# Reading the interface between a minibinder and an ArsR-type protein

The target is an HTH arsR-type domain-containing protein from Pseudomonadota, or possibly one domain of it: MLQMRPYKHPAASELLLERVLYALSDSIRLDIVRHLARVECATCGELDGGRPKSTVSHHFKVLREAGLVLTESTGTTLMNTLRRADIEARFPGLLSAILSQGAPTAGKAAAKKSQGEVKAR

The starting design is a helical minibinder of 71 residues: SEEDEKKKAEILEKFEKKVNKLAKKAEKKGNERYLKLLEVAYNAAKNGAPHSTPDIYEKIADTIIKLLEAQ

In silico complex, binder last:
Amino acid sequence: MLQMRPYKHPAASELLLERVLYALSDSIRLDIVRHLARVECATCGELDGGRPKSTVSHHFKVLREAGLVLTESTGTTLMNTLRRADIEARFPGLLSAILSQGAPTAGKAAAKKSQGEVKAR
Amino acid sequence: SEEDEKKKAEILEKFEKKVNKLAKKAEKKGNERYLKLLEVAYNAAKNGAPHSTPDIYEKIADTIIKLLEAQ
Repeated sequence: MLQMRPYKHPAASELLLERVLYALSDSIRLDIVRHLARVECATCGELDGGRPKSTVSHHFKVLREAGLVLTESTGTTLMNTLRRADIEARFPGLLSAILSQGAPTAGKAAAKKSQGEVKAR
Repeated sequence: SEEDEKKKAEILEKFEKKVNKLAKKAEKKGNERYLKLLEVAYNAAKNGAPHSTPDIYEKIADTIIKLLEAQ
């Protein structure tokens, strides 16, 4: 798939902890990051939470500049993905901690499924 | 819940003490960039508390401390 980058993104070697922590210090941006972790990619409209376009655009700018989000164009559509591998390589454990809501229970249930069925699920 | 908020307040207090210890060391060395990082980290932990359960919040706080100490 040919993808174009209409915005500048920091290289993985340029990631700064202070920029990443600043980006994650806002509830809206934290929601965006958690949403992107659940989906492969999303448009800004799919992630706006019903907020004004200018507000959402600002949040994505902060996320891109921190290196948390990659924005690419496919034709006329702008799609956003989480740069999870880059962030985890540079700041081990940070994103996994933020994204672990509910995950430990699911992991334990999977480990216990020697019976061949998912209980209650 | 009231219990969850108390637990998170205790976690933030513990985090703040660790950050303050790092800040005192950074002040003695005149490391202004690191002092700014510590301020950003404290605000991130404080602002993140309402959006996590206590268990997740503690993991995030501990991870931030590990990363700060590795800087």

The site is largely helical. Target residues L17, L21, L24, L30, L94, A97 and I98 offer nonpolar surface, joined by Y22 and the loop residue F91. Among them lie the charged E18 and R34 and the polar S25, S27 and S100.

All structures and binding effects here are predicted by computation, and none is measured at the bench. Each mutant is compared with the template, meaning the best design so far.

## Binder helices 2 and 3

What happens when K36Y in helix 2 is combined with I56D and K66E in helix 3? The mutant ranks far better than the starting design, which has no reliable placement on the target. Binder Y36 now rests against target E18, while binder D56 lies against target Q101 and hydrogen-bonds to the backbone of G102. Binder E66 makes no lasting contact. An aromatic ring offers a broad packing surface, and aspartate accepts hydrogen bonds that isoleucine cannot, but the mutations arrive together and none can take sole credit. All three enter the template.

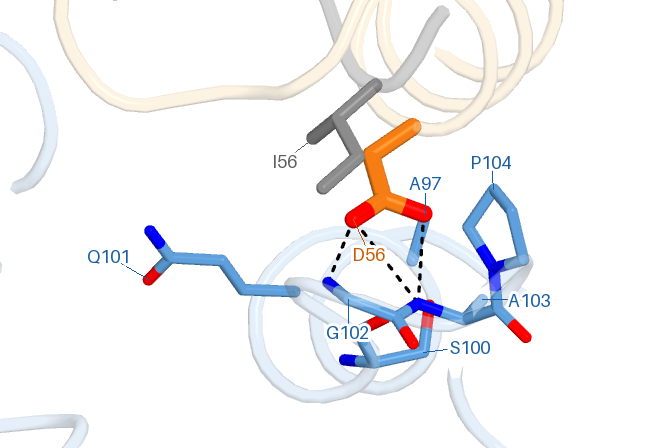
I56D beside target A97 and S100 through P104, with the old side chain gray, the new one orange and target residues blue. In every panel, a dashed line is a polar contact in that particular model; the text goes by what most predictions agree on, which may be fewer bonds.

How does A41I, in helix 2, fare? It is expected to reduce affinity sharply. Binder A41 only grazes target L21, and with isoleucine there the binder has no dependable pose. A light contact need not mean spare room, and the branched side chain may crowd its neighbors. The template keeps alanine.

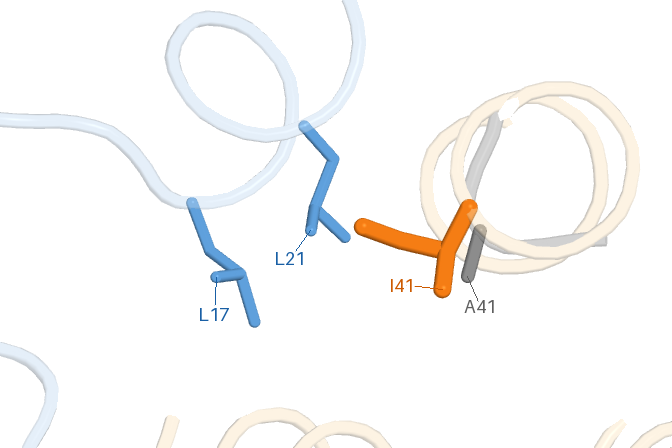
A41I laid onto the template's pose, with target L17 and L21.

What about V40Y in helix 2, T53V in the following loop and D56I in helix 3? Together they rank far worse. In the template, binder V40 nestles among target E18, L21 and Y22, binder D56 engages target Q101 and G102, and binder T53 has no regular partner. The mutant cannot be placed with confidence. Tyrosine may be too large for the valine's space, and D56I removes a hydrogen-bond acceptor, but these effects cannot be separated.

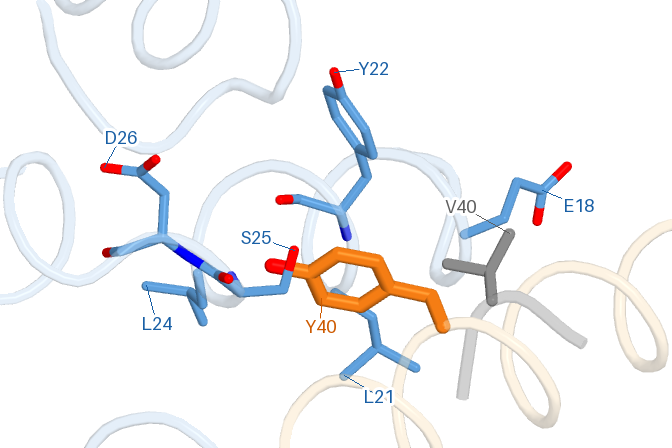
V40Y overlaid on the template's pose, among target E18, L21, Y22, L24, S25 and D26.

## The patch at target L17 and E18

What does L37D do in helix 2? Predicted affinity falls steeply. Binder L37 sits against target L17 and E18, whereas the aspartate mutant finds no settled position. The likely trouble is twofold: nonpolar surface is removed beside a leucine, and a negative charge is brought near a glutamate.

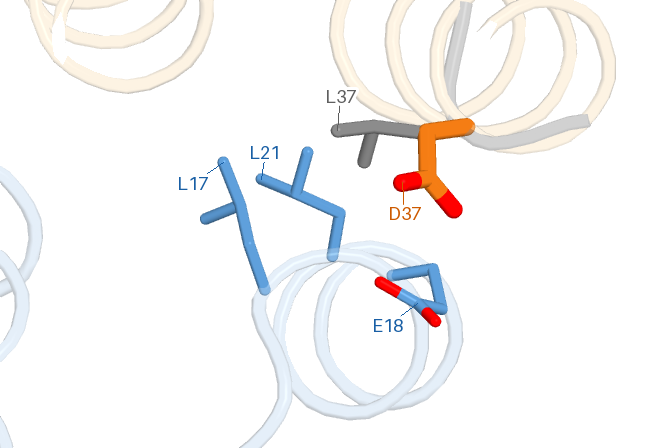
L37D on the template's pose, next to target L17, E18 and L21.

And if the mutations are L37N, H51S and D56F? This mutant ranks far worse, and its binding geometry is uncertain. It alters the leucine that meets target L17 and E18, the histidine whose backbone hydrogen-bonds to target R34, and the aspartate that reaches target G102. Serine could in principle keep a backbone bond, so the other two changes are the more natural suspects, though neither is isolated.

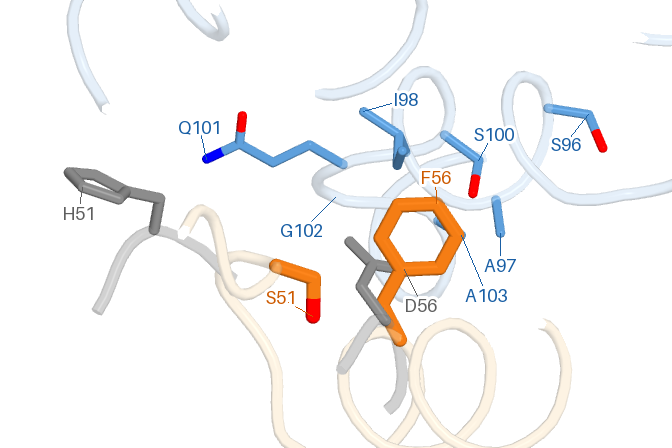
D56F and H51S on the template's pose, with target S96 through I98 and S100 through A103.

Where does L37H rank on its own? Far worse than the template. Leucine's contacts with target L17 and E18 give way to an unresolved pose. Histidine has substantial bulk, but its ring is flat and polar, which suggests that filling space is not enough here.

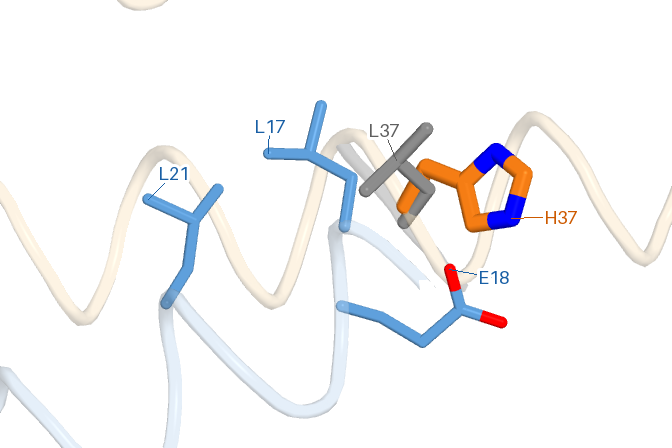
L37H superimposed on the template's pose, near target L17, E18 and L21.

## Across the two-helix face

What follows from T63Y in helix 3? A large reduction in affinity is expected. Binder T63 lies against target G93 and L94, and the tyrosine mutant has no convincing placement. Glycine lets a neighboring helix approach closely, so there is plausibly room for threonine but too little for a long aromatic side chain.

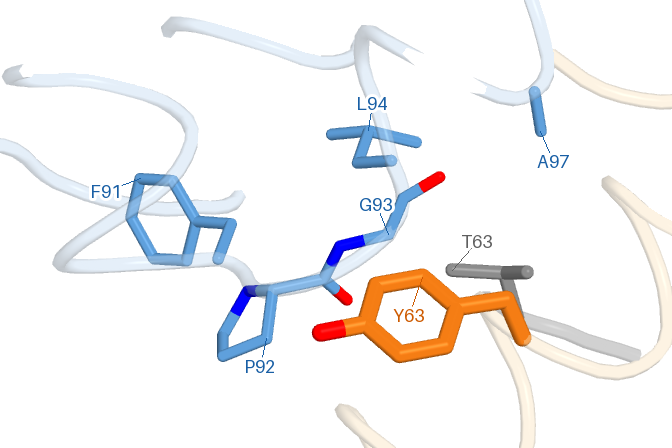
T63Y on the template's pose, with target F91, P92, G93, L94 and A97.

How does the binder respond to V40N in helix 2? It ranks far worse. Valine touches target E18, L21 and Y22, but with asparagine no trustworthy complex emerges. The two side chains are similar in size, so polarity is a likely cause: burying an amide is costly unless it finds hydrogen-bond partners.

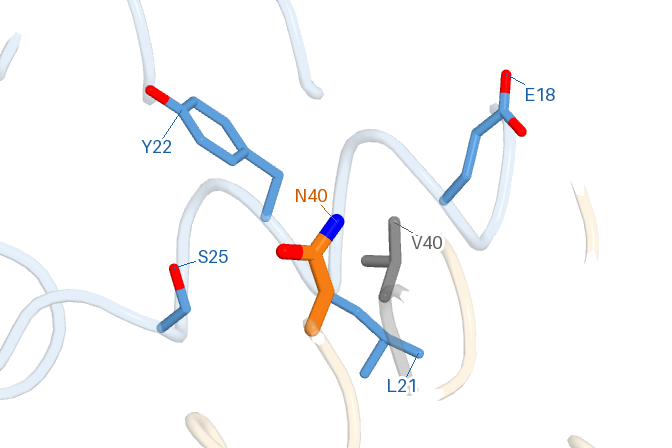
V40N with target E18, L21, Y22 and S25.

What is the effect of L68F, near the end of helix 3? It is expected to reduce affinity greatly. Binder L68 makes only glancing contact with target L17, yet the phenylalanine mutant loses its defined pose. So slight a contact does not explain so large an effect.

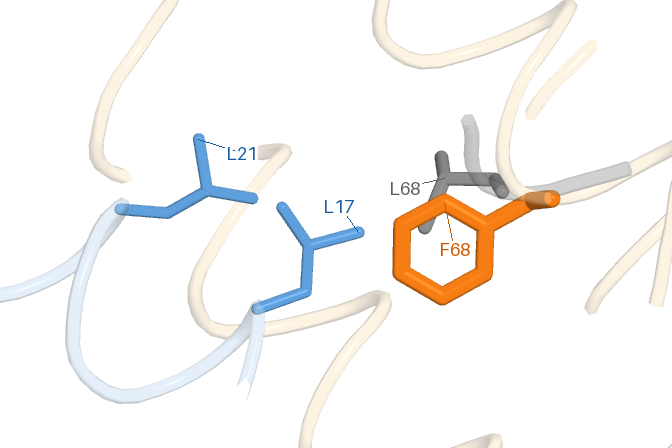
L68F laid onto the template's pose, beside target L17 and L21.

What comes of R33V, early in helix 2? The result ranks far worse. Binder R33 forms a salt bridge with target E18, which a short, uncharged valine cannot make, and the mutant's position on the target is undetermined. The charge pair may help orient the binder.

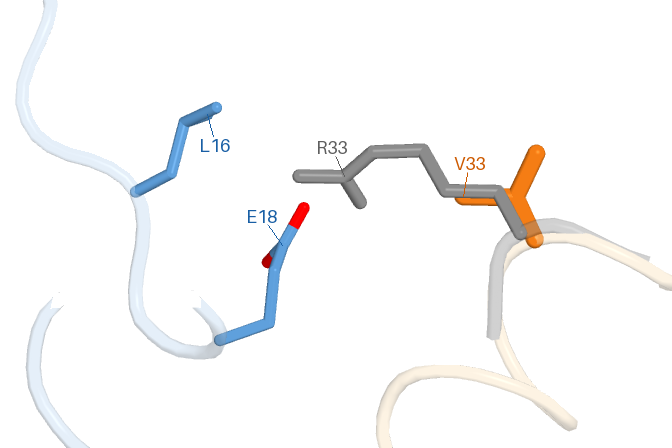
R33V near target L16 and E18.

What does L37F bring to helix 2? It is expected to reduce affinity by a wide margin. Where leucine fits against target L17 and E18, phenylalanine leaves the binder without a reliable placement. This replacement is nonpolar, so polarity cannot be the whole story at position 37. Taken with L37D and L37H, it suggests that leucine's size and branched shape matter too.

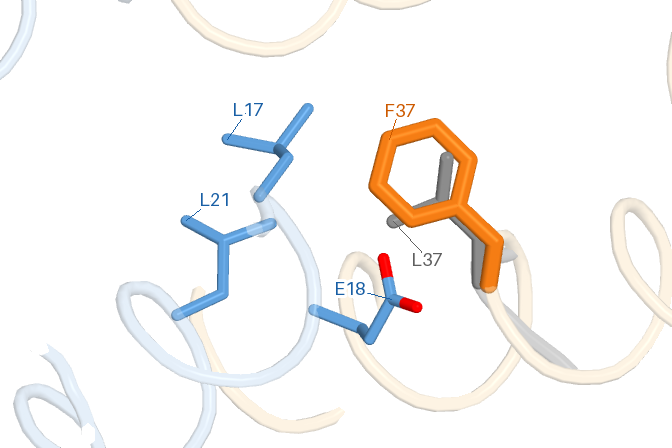
L37F on the template's pose, beside target L17, E18 and L21.

How do R33L and A41Q in helix 2 fare alongside I60L in helix 3? Predicted affinity is much reduced, and no clear pose remains. The mutant gives up the arginine that pairs with target E18, enlarges the alanine beside target L21, and reshapes the side chain that meets target A97 and I98. The loss of arginine echoes R33V, so we cannot conclude that I60L is itself harmful. The template is unchanged.

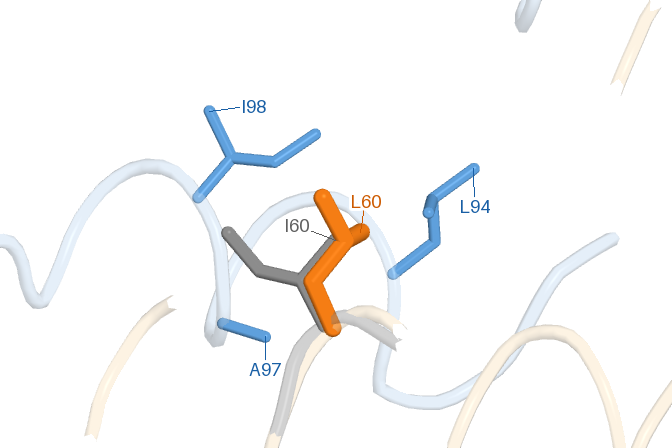
I60L overlaid on the template's pose, with target L94, A97 and I98.

## The end of helix 2 and the adjoining loop

What happens with S52Y, in the loop between helices 2 and 3? This mutant ranks far better and becomes the template. Serine only brushes target R34, while tyrosine lies against target L30 and I98. Binder D56 also gains a hydrogen bond to target S100. Because the mutation comes alone, it earns the credit, and the likely reason is that the ring covers nonpolar surface beyond serine's reach.

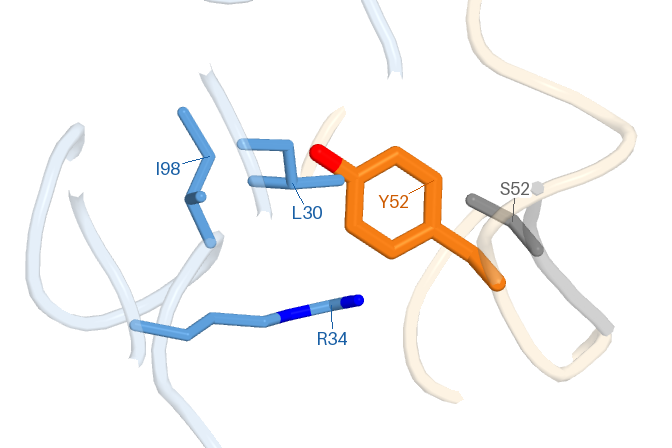
S52Y with target L30, R34 and I98.

What does G48L do, late in helix 2? It is expected to enhance affinity, though by less than S52Y, and it joins the template. Glycine has no consistent target contact, whereas leucine reaches target I98. The pose shifts too: binder N47 settles against target S25 and hydrogen-bonds to its backbone, and binder Y52 gains a hydrogen bond to the backbone of target I98. Added nonpolar contact, a steadier helix and these indirect gains may all contribute.

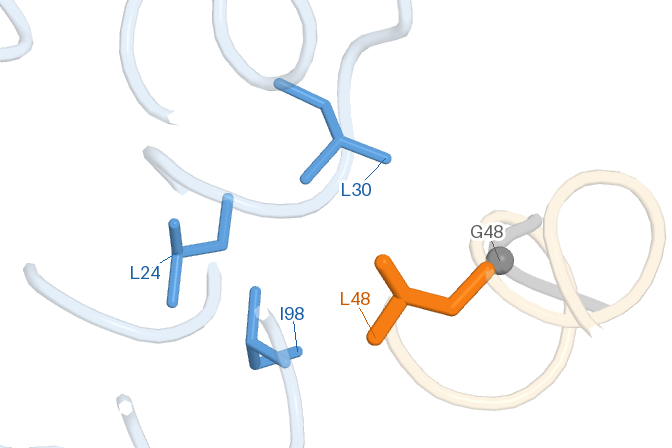
G48L with the previous binder laid onto the new pose, near target L24, L30 and I98.

## From target L21 outward

Where do V40M and A41V in helix 2, with I64L in helix 3, leave the design? It ranks far worse. Binder V40 meets target E18, L21 and Y22, but methionine keeps only E18. Binder V41 touches target L17 and L21 more fully than alanine does, and position 64 stays against target L21. Elsewhere, binder Y36 loses target E18, and binder N47 loses both its contact and its hydrogen bond with target S25. The larger side chains may keep helix 2 from lying flush, so that a local gain costs contacts on either side.

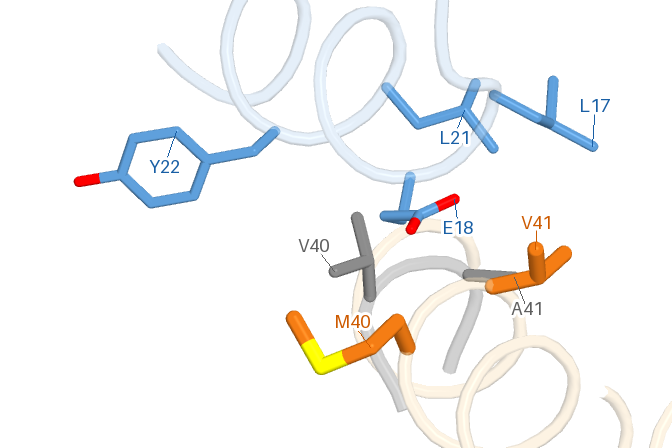
V40M and A41V with target L17, E18, L21 and Y22.

How about A41Q, A44N and H51Q, all in helix 2? They are expected to reduce affinity severely, and the binder takes a different pose. Binder A41 and A44 both face target L21, but Q41 merely skims target S25 and N44 lands on target I98. Binder H51 rests on target S27 and L30 and makes a backbone hydrogen bond to R34, while Q51 only grazes target P92. Two amides probably suit the surface of L21 poorly, although the histidine's loss may matter as well.

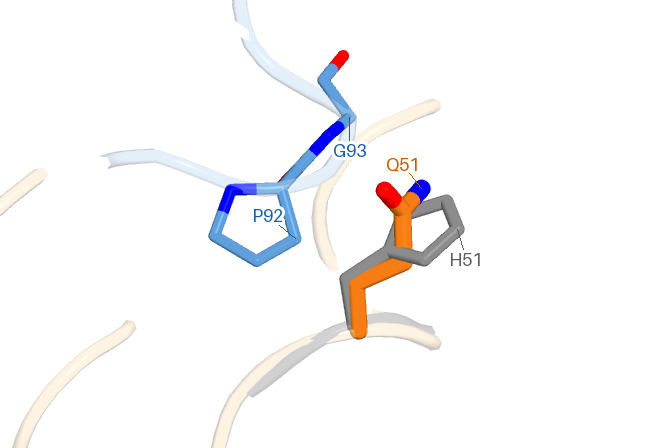
H51Q with the template laid onto the mutant's pose, near target P92 and G93.

What is the outcome of E2P, at the start of helix 1? The mutant ranks about the same, and the template keeps glutamate. Neither residue has a lasting contact with the target. Proline disrupts the middle of a helix but is often tolerated in the first turn, which may be why it makes little difference here.

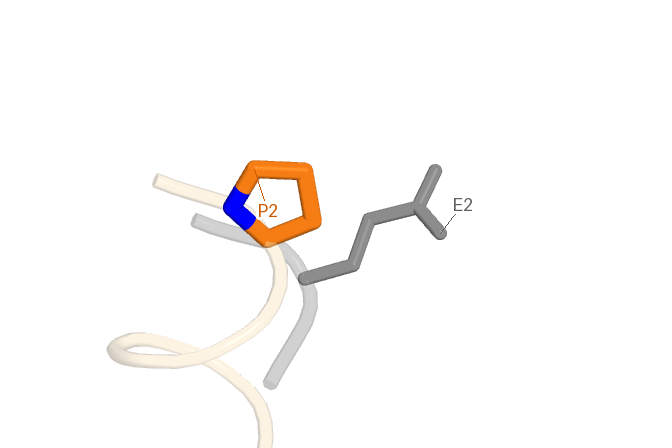
E2P, with no target residue near enough to be drawn.

What do L37Q, N47F and L48S do together in helix 2? The mutant ranks worse, and its pose shifts. Binder Q37 touches and hydrogen-bonds to target E18 but gives up leucine's contact with L17. Binder F47 only brushes target S25, without asparagine's hydrogen bond, and binder S48 trades target I98 for light contact with L24 and S25. Binder L68 gains contact with target L17, but binder V40 loses target L21 and Y22, and binder Y52 loses its hydrogen bond to target I98. The new contacts apparently do not repay these losses.

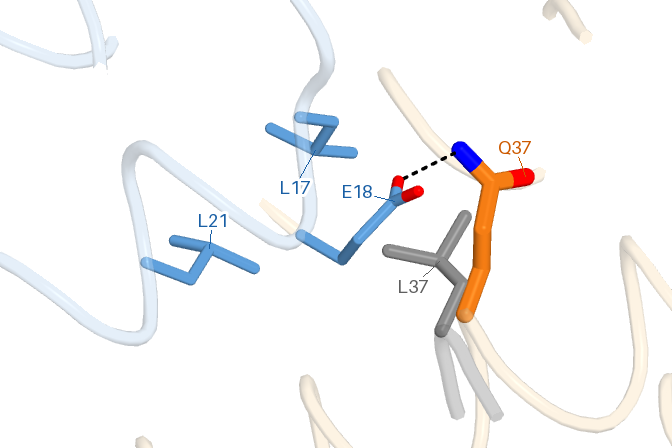
L37Q with target L17, E18 and L21.

## The whole interface

The best design carries K36Y, G48L, S52Y, I56D and K66E. It ranks far better than the starting design, and its interface is predicted with confidence.

Its sequence is: SEEDEKKKAEILEKFEKKVNKLAKKAEKKGNERYLYLLEVAYNAAKNLAPHYTPDDYEKIADTIIELLEAQ

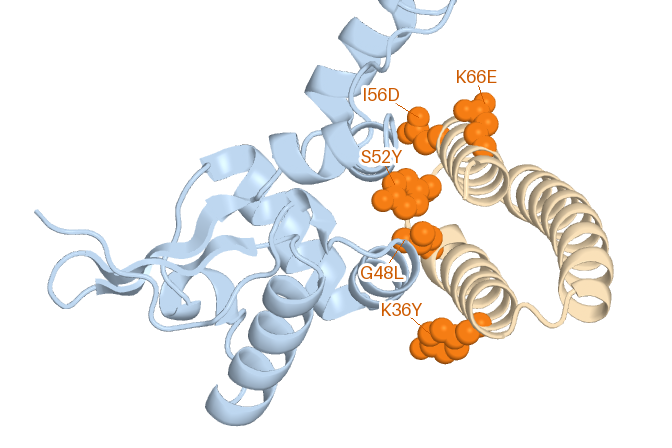
The final complex, with the target pale blue, the binder pale orange and the side chains that differ from the start as orange spheres.

So what does this target want from a binder? The predictions favor a closely fitted, mostly nonpolar face on helices 2 and 3. Around target L17 and L21, that means leucine at binder position 37, a compact valine at 40 and small alanines at 41 and 44. Around target L30 and I98, larger side chains are favored, with tyrosine at 52 and leucine at 48 each supported by a single mutation. Binder Y36, H51, I60, T63, I64, L67 and Q71 complete the face, though most of their individual roles are untested.

At the edges, the predictions favor polar partners: binder R33 for the salt bridge with target E18, binder N47 for the backbone of target S25, and binder D56 for target S100. They argue against removing that arginine, against polar or aromatic replacements at 37, against polarity and probably extra bulk at 40, and against bulkier side chains at 41, 63 and 68.